The target is arsenate reductase from a Planctomycetota bacterium.

Target sequence, which may cover just one domain: MDNVFIHLGTCNTCKKIWQQLGAKAQKKLTQRELKSAPLKPGEVDALKKLAGSYEALFSRRSQQIKKLGLDVKSFGEKDFRKYILEHYSFLKRPVVVVDGNIFIGNAKAAVDGAKAAL

Starting minibinder sequence: HHHHHHHQKKQVLKLEKRLIKIFKKGKGSKKWQKKAKKIVKKNLKKGHFQQAKYELFALLHEFRKYQKKHQ

Co-folded model of the target and the binder:
């Protein structure tokens, strides 16, 4: 998992960030759309190695949390990994990997960092 | 497992060293170096290795914008 922009096609935040990253991203990064091409277990594990934890990849904003009645406060790393693999909405979006550096979500530091790594 | 934290700490320190070398070549060098050291000190104290990398890369972005504006 390197030089990728991992997103959902329906995610407006992802679209805005893709535009903010500009022509360097469009030339260097491959888009990976999560609904049409779900991440495999090995790919999630590769992202975890870059991020340092599955929790760093986990979206606490997923509507599936309430739908499934999950107690995220009790989660360990195995739980975060399990749910990221079960449904695309559990992965924070976007996930950007540039030359082995990972940038997760829409925080200004993550977006600015991705720009600097390009 | 504790070895993963050691590896991530090394990555942060390597990135800091790289940025300091870059900052030494630009305008406002001491200011930018001090910002990088503060980011590392704060985040490594808390074990926030990924956050440290985010902030260091974001600092590099701001440094480049500053150089372009003043050159």
């Amino acid at each position: 998992m390197d030089n990728v922009f991992i997103h959902l096609g329906t995610c407006n935040t992802c679209k805005k960030i893709w535009q903010q990253l500009g022509a360097k991203a469009q030339k260097k990064l491959t888009q990976r759309e999560l609904k049409s091409a779900p991440l495999k277990p090995g790919e999630v594990d590769a992202l975890k190695k870059l991020a340092g934890s599955y929790e760093a990849l986990f979206s606490r904003r997923s509507q599936q949390i309430k739908k499934l009645g999950l107690d995220v406060k009790s989660f360990g790393e195995k739980d975060f990994r399990k749910y990221i693999l079960e449904h695309y909405s559990f992965l924070k979006r976007p996930v950007v990997v540039v030359d082995g550096n990972i940038f997760i979500g829409n925080a200004k530091a993550a977006v600015d960092g991705a720009k600097a790594a390009l | 497992h504790h070895h993963h934290h050691h590896h991530q700490k090394k990555q942060v320190l390597k990135l800091e060293k790289r940025l300091i070398k870059i900052f030494k070549k630009g305008k406002g060098s001491k200011k930018w170096q001090k910002k990088a050291k503060k980011i590392v000190k704060k985040n490594l104290k808390k074990g926030h290795f990924q956050q440290a990398k985010y902030e260091l890369f974001a600092l590099l972005h701001e440094f480049r914008k500053y150089q372009k504006k003043h050159q």

All structures and binding effects described here are model predictions, and none is an experimental measurement.

## Trial 1: A58Y

With A58Y, in its third helix, the binder is predicted to bind more weakly than its parent, the starting design. The original alanine only grazes A109, D112 and G113 on a target helix, while the tyrosine variant has no reliable modelled placement. A large aromatic ring probably lacks room so close to that helix, and A58 stays.

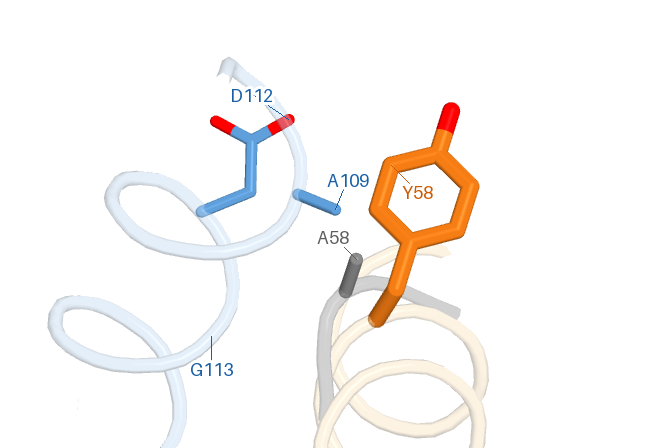
A58Y near target A109, D112 and G113, with the old side chain in gray, the new one in orange and target residues in blue. Only one of the repeated predictions is pictured each time, with dashes for its possible hydrogen bonds; a bond that most other predictions lack is treated as absent in the text.

## Trial 2: L60R

The predicted effect of L60R, also in helix 3, is negative. The parent's leucine rests against target A116, a simple meeting of nonpolar side chains. Arginine brings extra length and a charge that an alanine cannot complement, which may explain why the variant's position on the target is uncertain. L60 is kept.

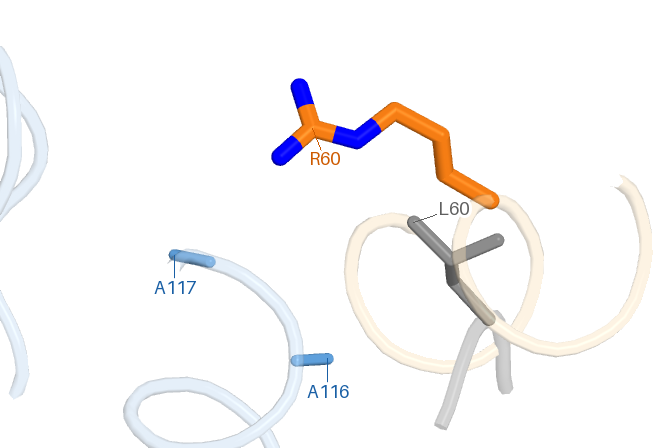
L60R beside target A116 and A117.

## Trial 3: A58P

A58P leaves predicted binding about the same. Proline sits more firmly against target A109 and G113 than alanine does. Elsewhere, binder K53 gains a hydrogen bond to target N101, while binder Y54 loses its hydrogen bond to the backbone of target I104.

These changes may cancel out. Although proline usually disturbs a helix, it appears better tolerated here than tyrosine, perhaps because it is compact. The parent retains alanine.

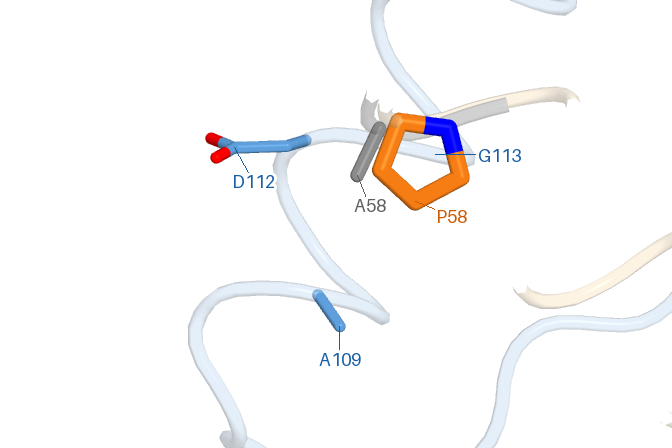
A58P facing target A109, D112 and G113.

## Trial 4: F57N

The F57N variant is predicted to bind much more weakly. In the parent, F57 reaches from helix 3 to both a target strand, at N101 and F103, and the target helix, at G113, A116 and A117. Glycine and alanine leave space for a broad ring to lie close to that helix.

Asparagine is smaller and polar, so it probably cannot cover this mostly nonpolar patch. No dependable bound arrangement emerges, and F57 remains.

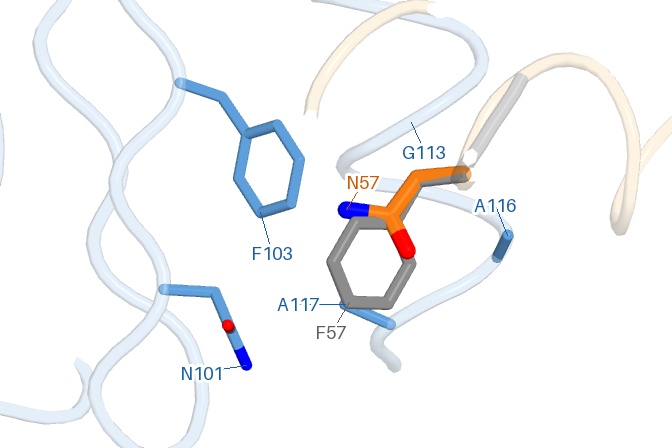
F57N laid onto the parent's pose, among target N101, F103, G113, A116 and A117.

## Trial 5: L60F

L60F weakens predicted binding and is not carried forward. Phenylalanine is nonpolar, like the leucine that touches target A116, yet the variant cannot be placed with confidence. Together with the arginine result, this suggests that the position is sensitive to size and shape, and that hydrophobicity alone is not enough.

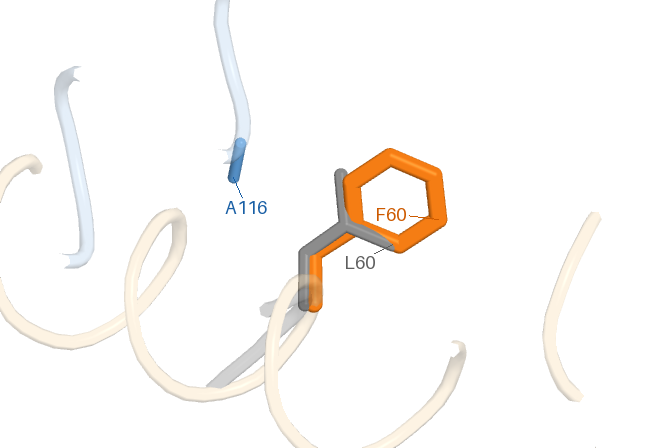
L60F next to target A116.

## Trial 6: R64L

For R64L, the predicted effect is negative. The parent's arginine, farther along helix 3, forms a hydrogen bond to the backbone of target A116. Backbone carbonyls near the end of a helix often lack partners, and arginine has the reach and the donor groups to serve as one.

Leucine's side chain cannot make this bond, a plausible reason for the variant's poorly defined binding geometry. R64 stays.

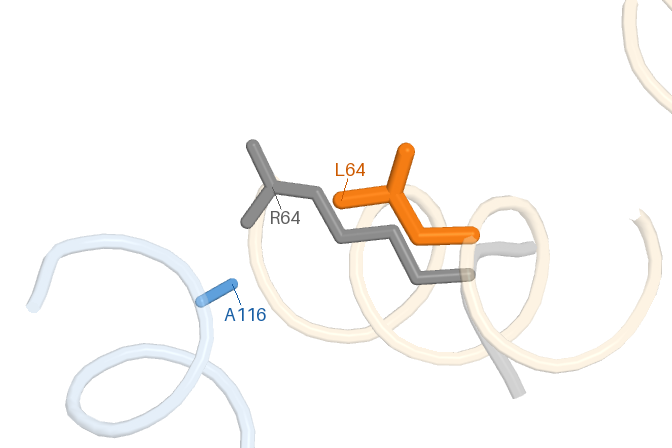
R64L near target A116.

## Trial 7: F57S

F57S has a strongly negative predicted effect. Serine replaces the ring spanning target F103 and the helix around G113 with a short side chain ending in a hydroxyl. That would likely leave much of the patch uncovered, and the complex has no convincing modelled arrangement. The parent keeps phenylalanine.

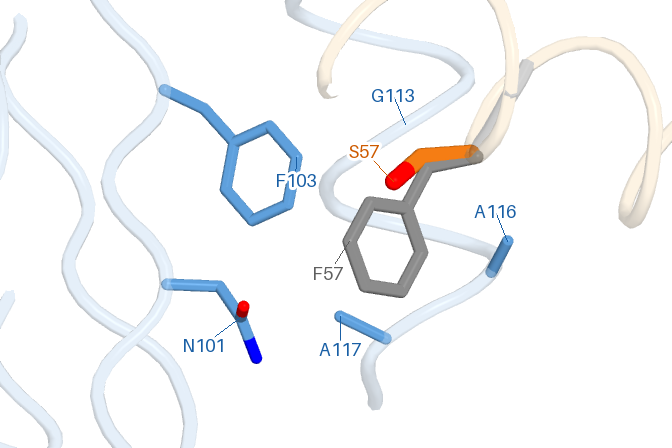
F57S overlaid on the parent's pose, with target N101, F103, G113, A116 and A117.

## Trial 8: F57H

With F57H, the design is predicted to bind far more weakly, so the substitution is dropped. Histidine preserves a flat aromatic ring, but one that is smaller and more polar. Its nitrogens may be hard to satisfy against target F103, A116 and A117. The variant's placement is unresolved, and aromatic character alone seems insufficient.

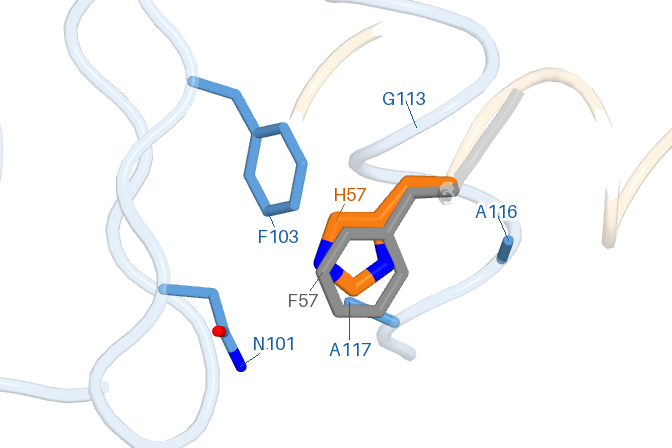
F57H superimposed on the parent's pose, beside target N101, F103, G113, A116 and A117.

## Trial 9: Q50E

Q50E makes predicted binding much weaker. The parent's Q50, in helix 3, hydrogen-bonds to the backbone of I102 on the target strand. Glutamate has nearly the same shape, but it is negatively charged and normally cannot donate a hydrogen bond.

Either difference could be costly beside backbone carbonyls, although the variant's structure is too uncertain to tell which matters. The parent is unchanged.

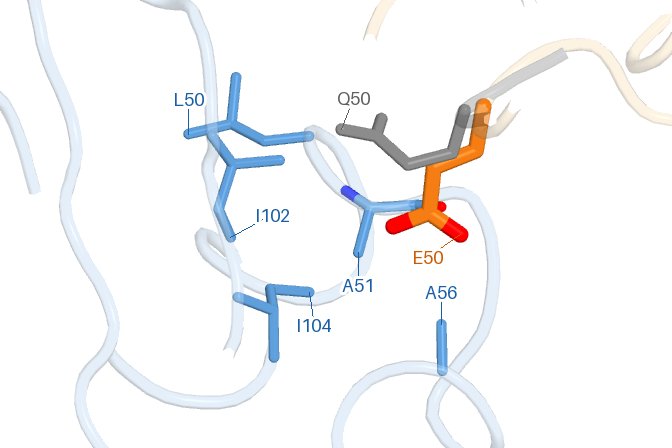
Q50E near target L50, A51, A56, I102 and I104.

## Trial 10: Q50N

The Q50N variant is predicted to bind more tightly and becomes the parent. Asparagine keeps the neutral amide on a shorter side chain, and its hydrogen bond goes to the backbone of target A51 instead of I102.

Other contacts shift too. Binder A58 settles against target D112, while binder L60 loses its contact with A116 and binder H61 loses those with D112 and K115. The shorter amide may let helix 3 sit more favorably, but the contacts alone do not explain the net gain.

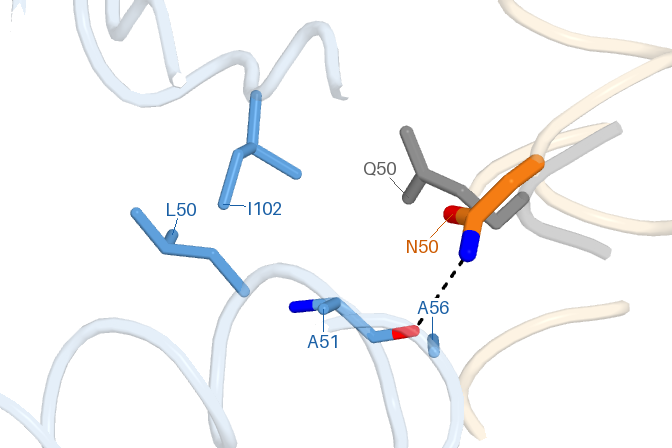
Q50N alongside target L50, A51, A56 and I102.

## Trial 11: F57M

On the new parent, F57M has a large negative predicted effect and is set aside. Methionine is nonpolar, but its flexible chain lacks the broad, rigid face that phenylalanine lays between target F103 and the helix around G113. With no trustworthy docked structure, the explanation is tentative: this patch seems to need the ring's shape as well as its hydrophobicity.

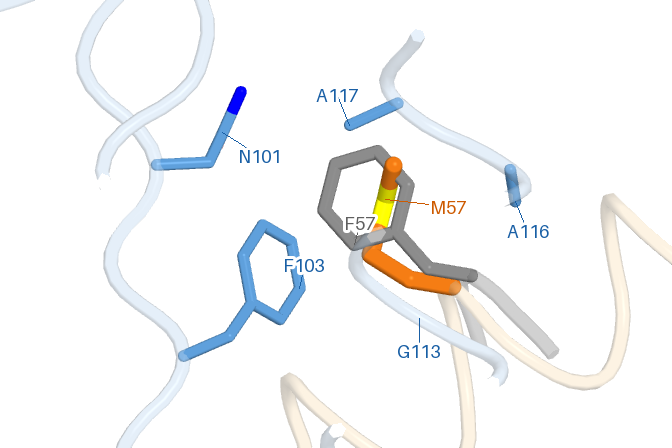
F57M among target N101, F103, G113, A116 and A117.

## Trial 12: Y54T

Y54T, in helix 3, is predicted to bind much more tightly, and this variant takes over as the parent. Tyrosine contacts target F103, A109 and A110 and hydrogen-bonds to the backbone of I104. Threonine gives up the strand contacts and keeps only those with the two alanines.

Along the same binder helix, A58 gains contact with target A109, L60 returns to A116, and H61 moves from A116 back to D112. Binder Q8 loses its firm contact with target G52, and the hydrogen bond from N50 to A51 disappears.

One reading is that the compact threonine lets the two helices fit together better than the bulky tyrosine allows. A design can lose hydrogen bonds and still improve in the prediction.

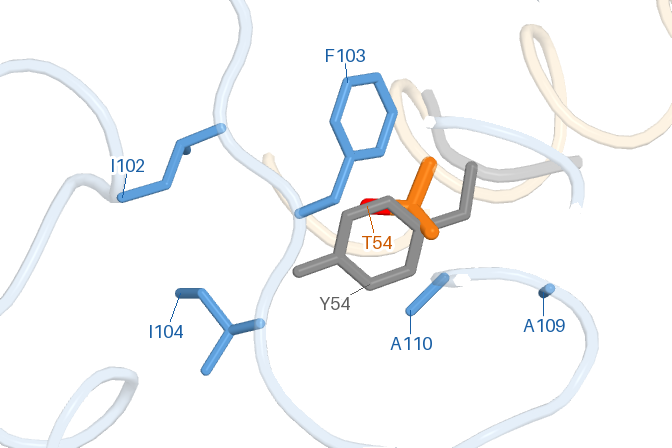
Y54T near target I102, F103, I104, A109 and A110.

## Trial 13: H7R

The predicted effect of H7R is neutral. The histidine, in the binder's first helix, has no consistent target contact, and the longer arginine only brushes target K49. Such a glancing encounter between two positively charged residues would be expected to offer little. H7 stays.

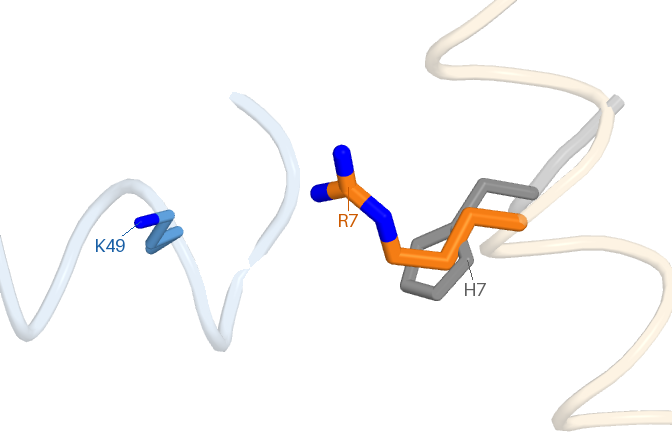
H7R beside target K49.

## Trial 14: T54G

With T54G, the design is predicted to bind much more weakly. Glycine removes the side chain that meets target A109 and A110, and it also tends to destabilize helices. Either could account for the loss of a well-defined complex.

Threonine fares better than both tyrosine and glycine, so the site appears to favor a small side chain that still fills the space. T54 is retained.

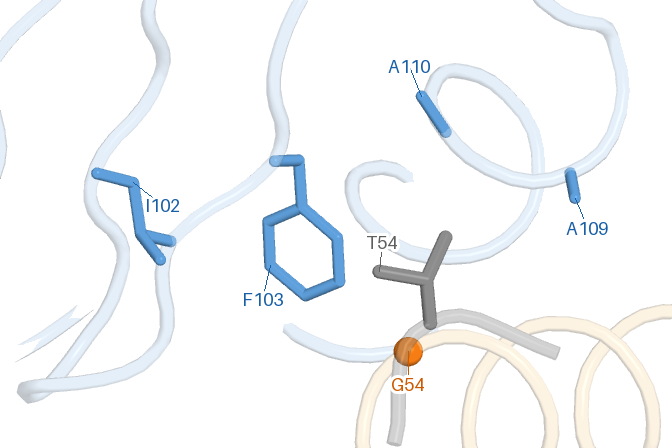
T54G near target I102, F103, A109 and A110.

## Trial 15: Q8M

Q8M makes little difference to predicted binding. In this parent, the helix 1 glutamine makes only faint contact with G52 in a target loop. Methionine skims a wider stretch, from K49 through L50 and A51 to G52, but fits closely against none of it. It probably buries too little surface to matter, and Q8 is kept.

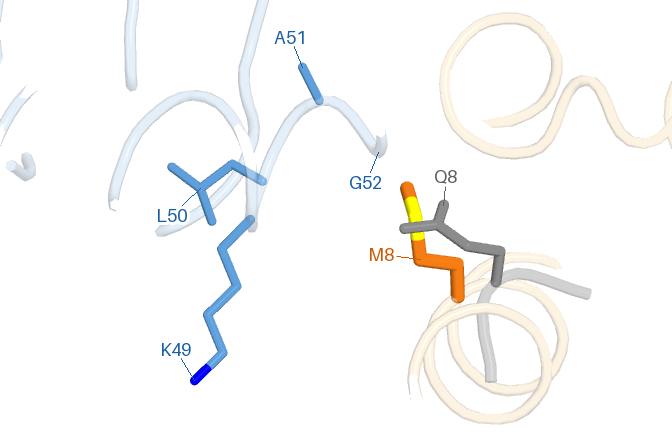
Q8M alongside target K49, L50, A51 and G52.

## Trial 16: F57K

The predicted effect of F57K is strongly negative. The parent's phenylalanine lies against target N101, F103, G113 and A117, none of which offers a negative charge to pair with lysine. The variant cannot be reliably positioned, and like the other replacements here, it lacks the large nonpolar ring that the patch seems to favor. F57 stays.

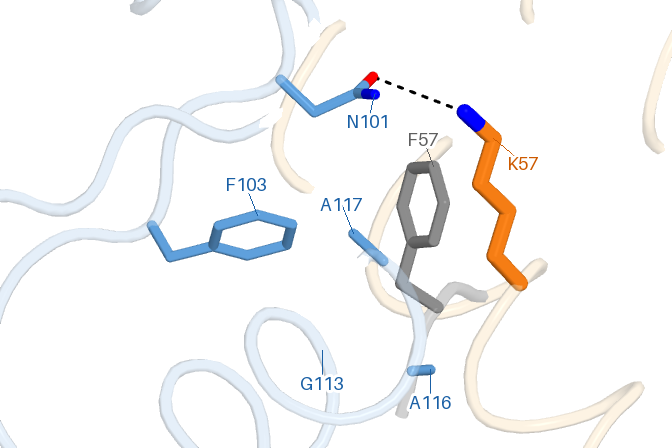
F57K among target N101, F103, G113, A116 and A117.

## Trial 17: R18K

R18K leaves predicted binding essentially unchanged. Neither side chain makes a lasting target contact from this helix 1 position, and both are positively charged. A conservative substitution away from the interface would be expected to do little, and the parent keeps R18.

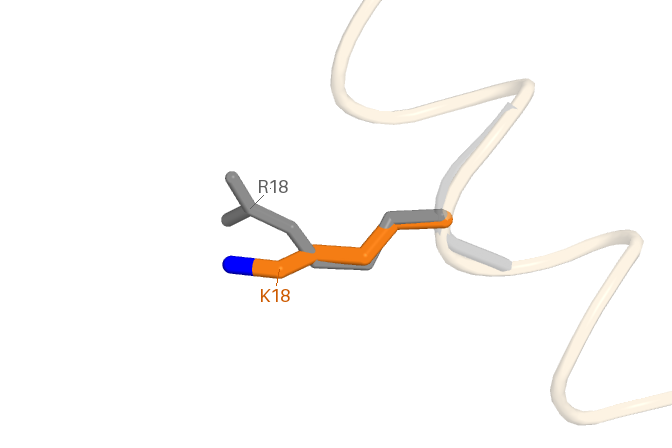
R18K, with no target residue close enough to be drawn.

## The final design

The best design carries Q50N and Y54T. It is predicted to bind much more tightly than the starting design, with a confidently modelled interface.

Final sequence: HHHHHHHQKKQVLKLEKRLIKIFKKGKGSKKWQKKAKKIVKKNLKKGHFNQAKTELFALLHEFRKYQKKHQ

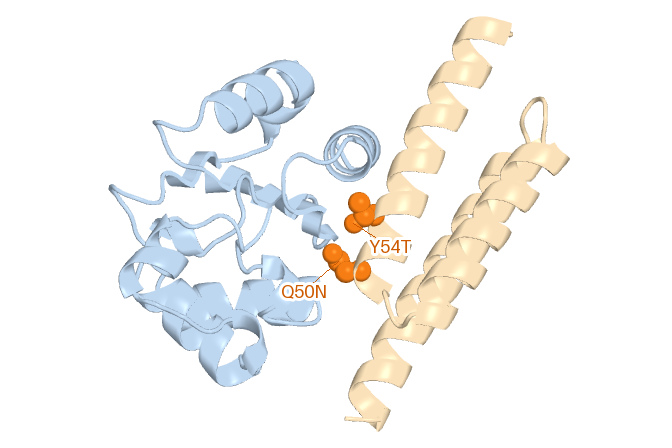
The whole final complex, with the target in pale blue, the binder in pale orange and the side chains that differ from the start as orange spheres.

## What this target wants

The predictions favor a binder helix laid along the target helix from A109 to A117, within reach of the neighboring strand. The central binder residue is F57, whose ring contacts target N101, F103, G113 and A117. Keep phenylalanine there, since polar, charged and flexible nonpolar replacements all greatly weaken predicted binding.

Compact side chains are favored nearby. Threonine at binder position 54 suits target A109 and A110 far better than tyrosine or glycine. Alanine at 58 fits against A109 and D112; proline is tolerated in the starting design, but tyrosine is best avoided. At 50, the predictions prefer a short, neutral amide and strongly disfavor glutamate. N50 ends up resting against target A51 without its earlier hydrogen bond.

Around target A116, the predictions favor binder L60 over larger arginine or phenylalanine, and the backbone hydrogen bond of R64 over a nonpolar leucine. Binder H61 contacts target D112 and K115, binder H4 touches G52 and hydrogen-bonds to its backbone, and binder E62 sits near the like charge of D112. No trial substitutes H4, H61 or E62, so their contributions remain open.

The substitutions tried at binder positions 7, 8 and 18 have little predicted effect. What the predictions reward is a close fit along helix 3, with a broad nonpolar ring at its center and modestly sized side chains around it.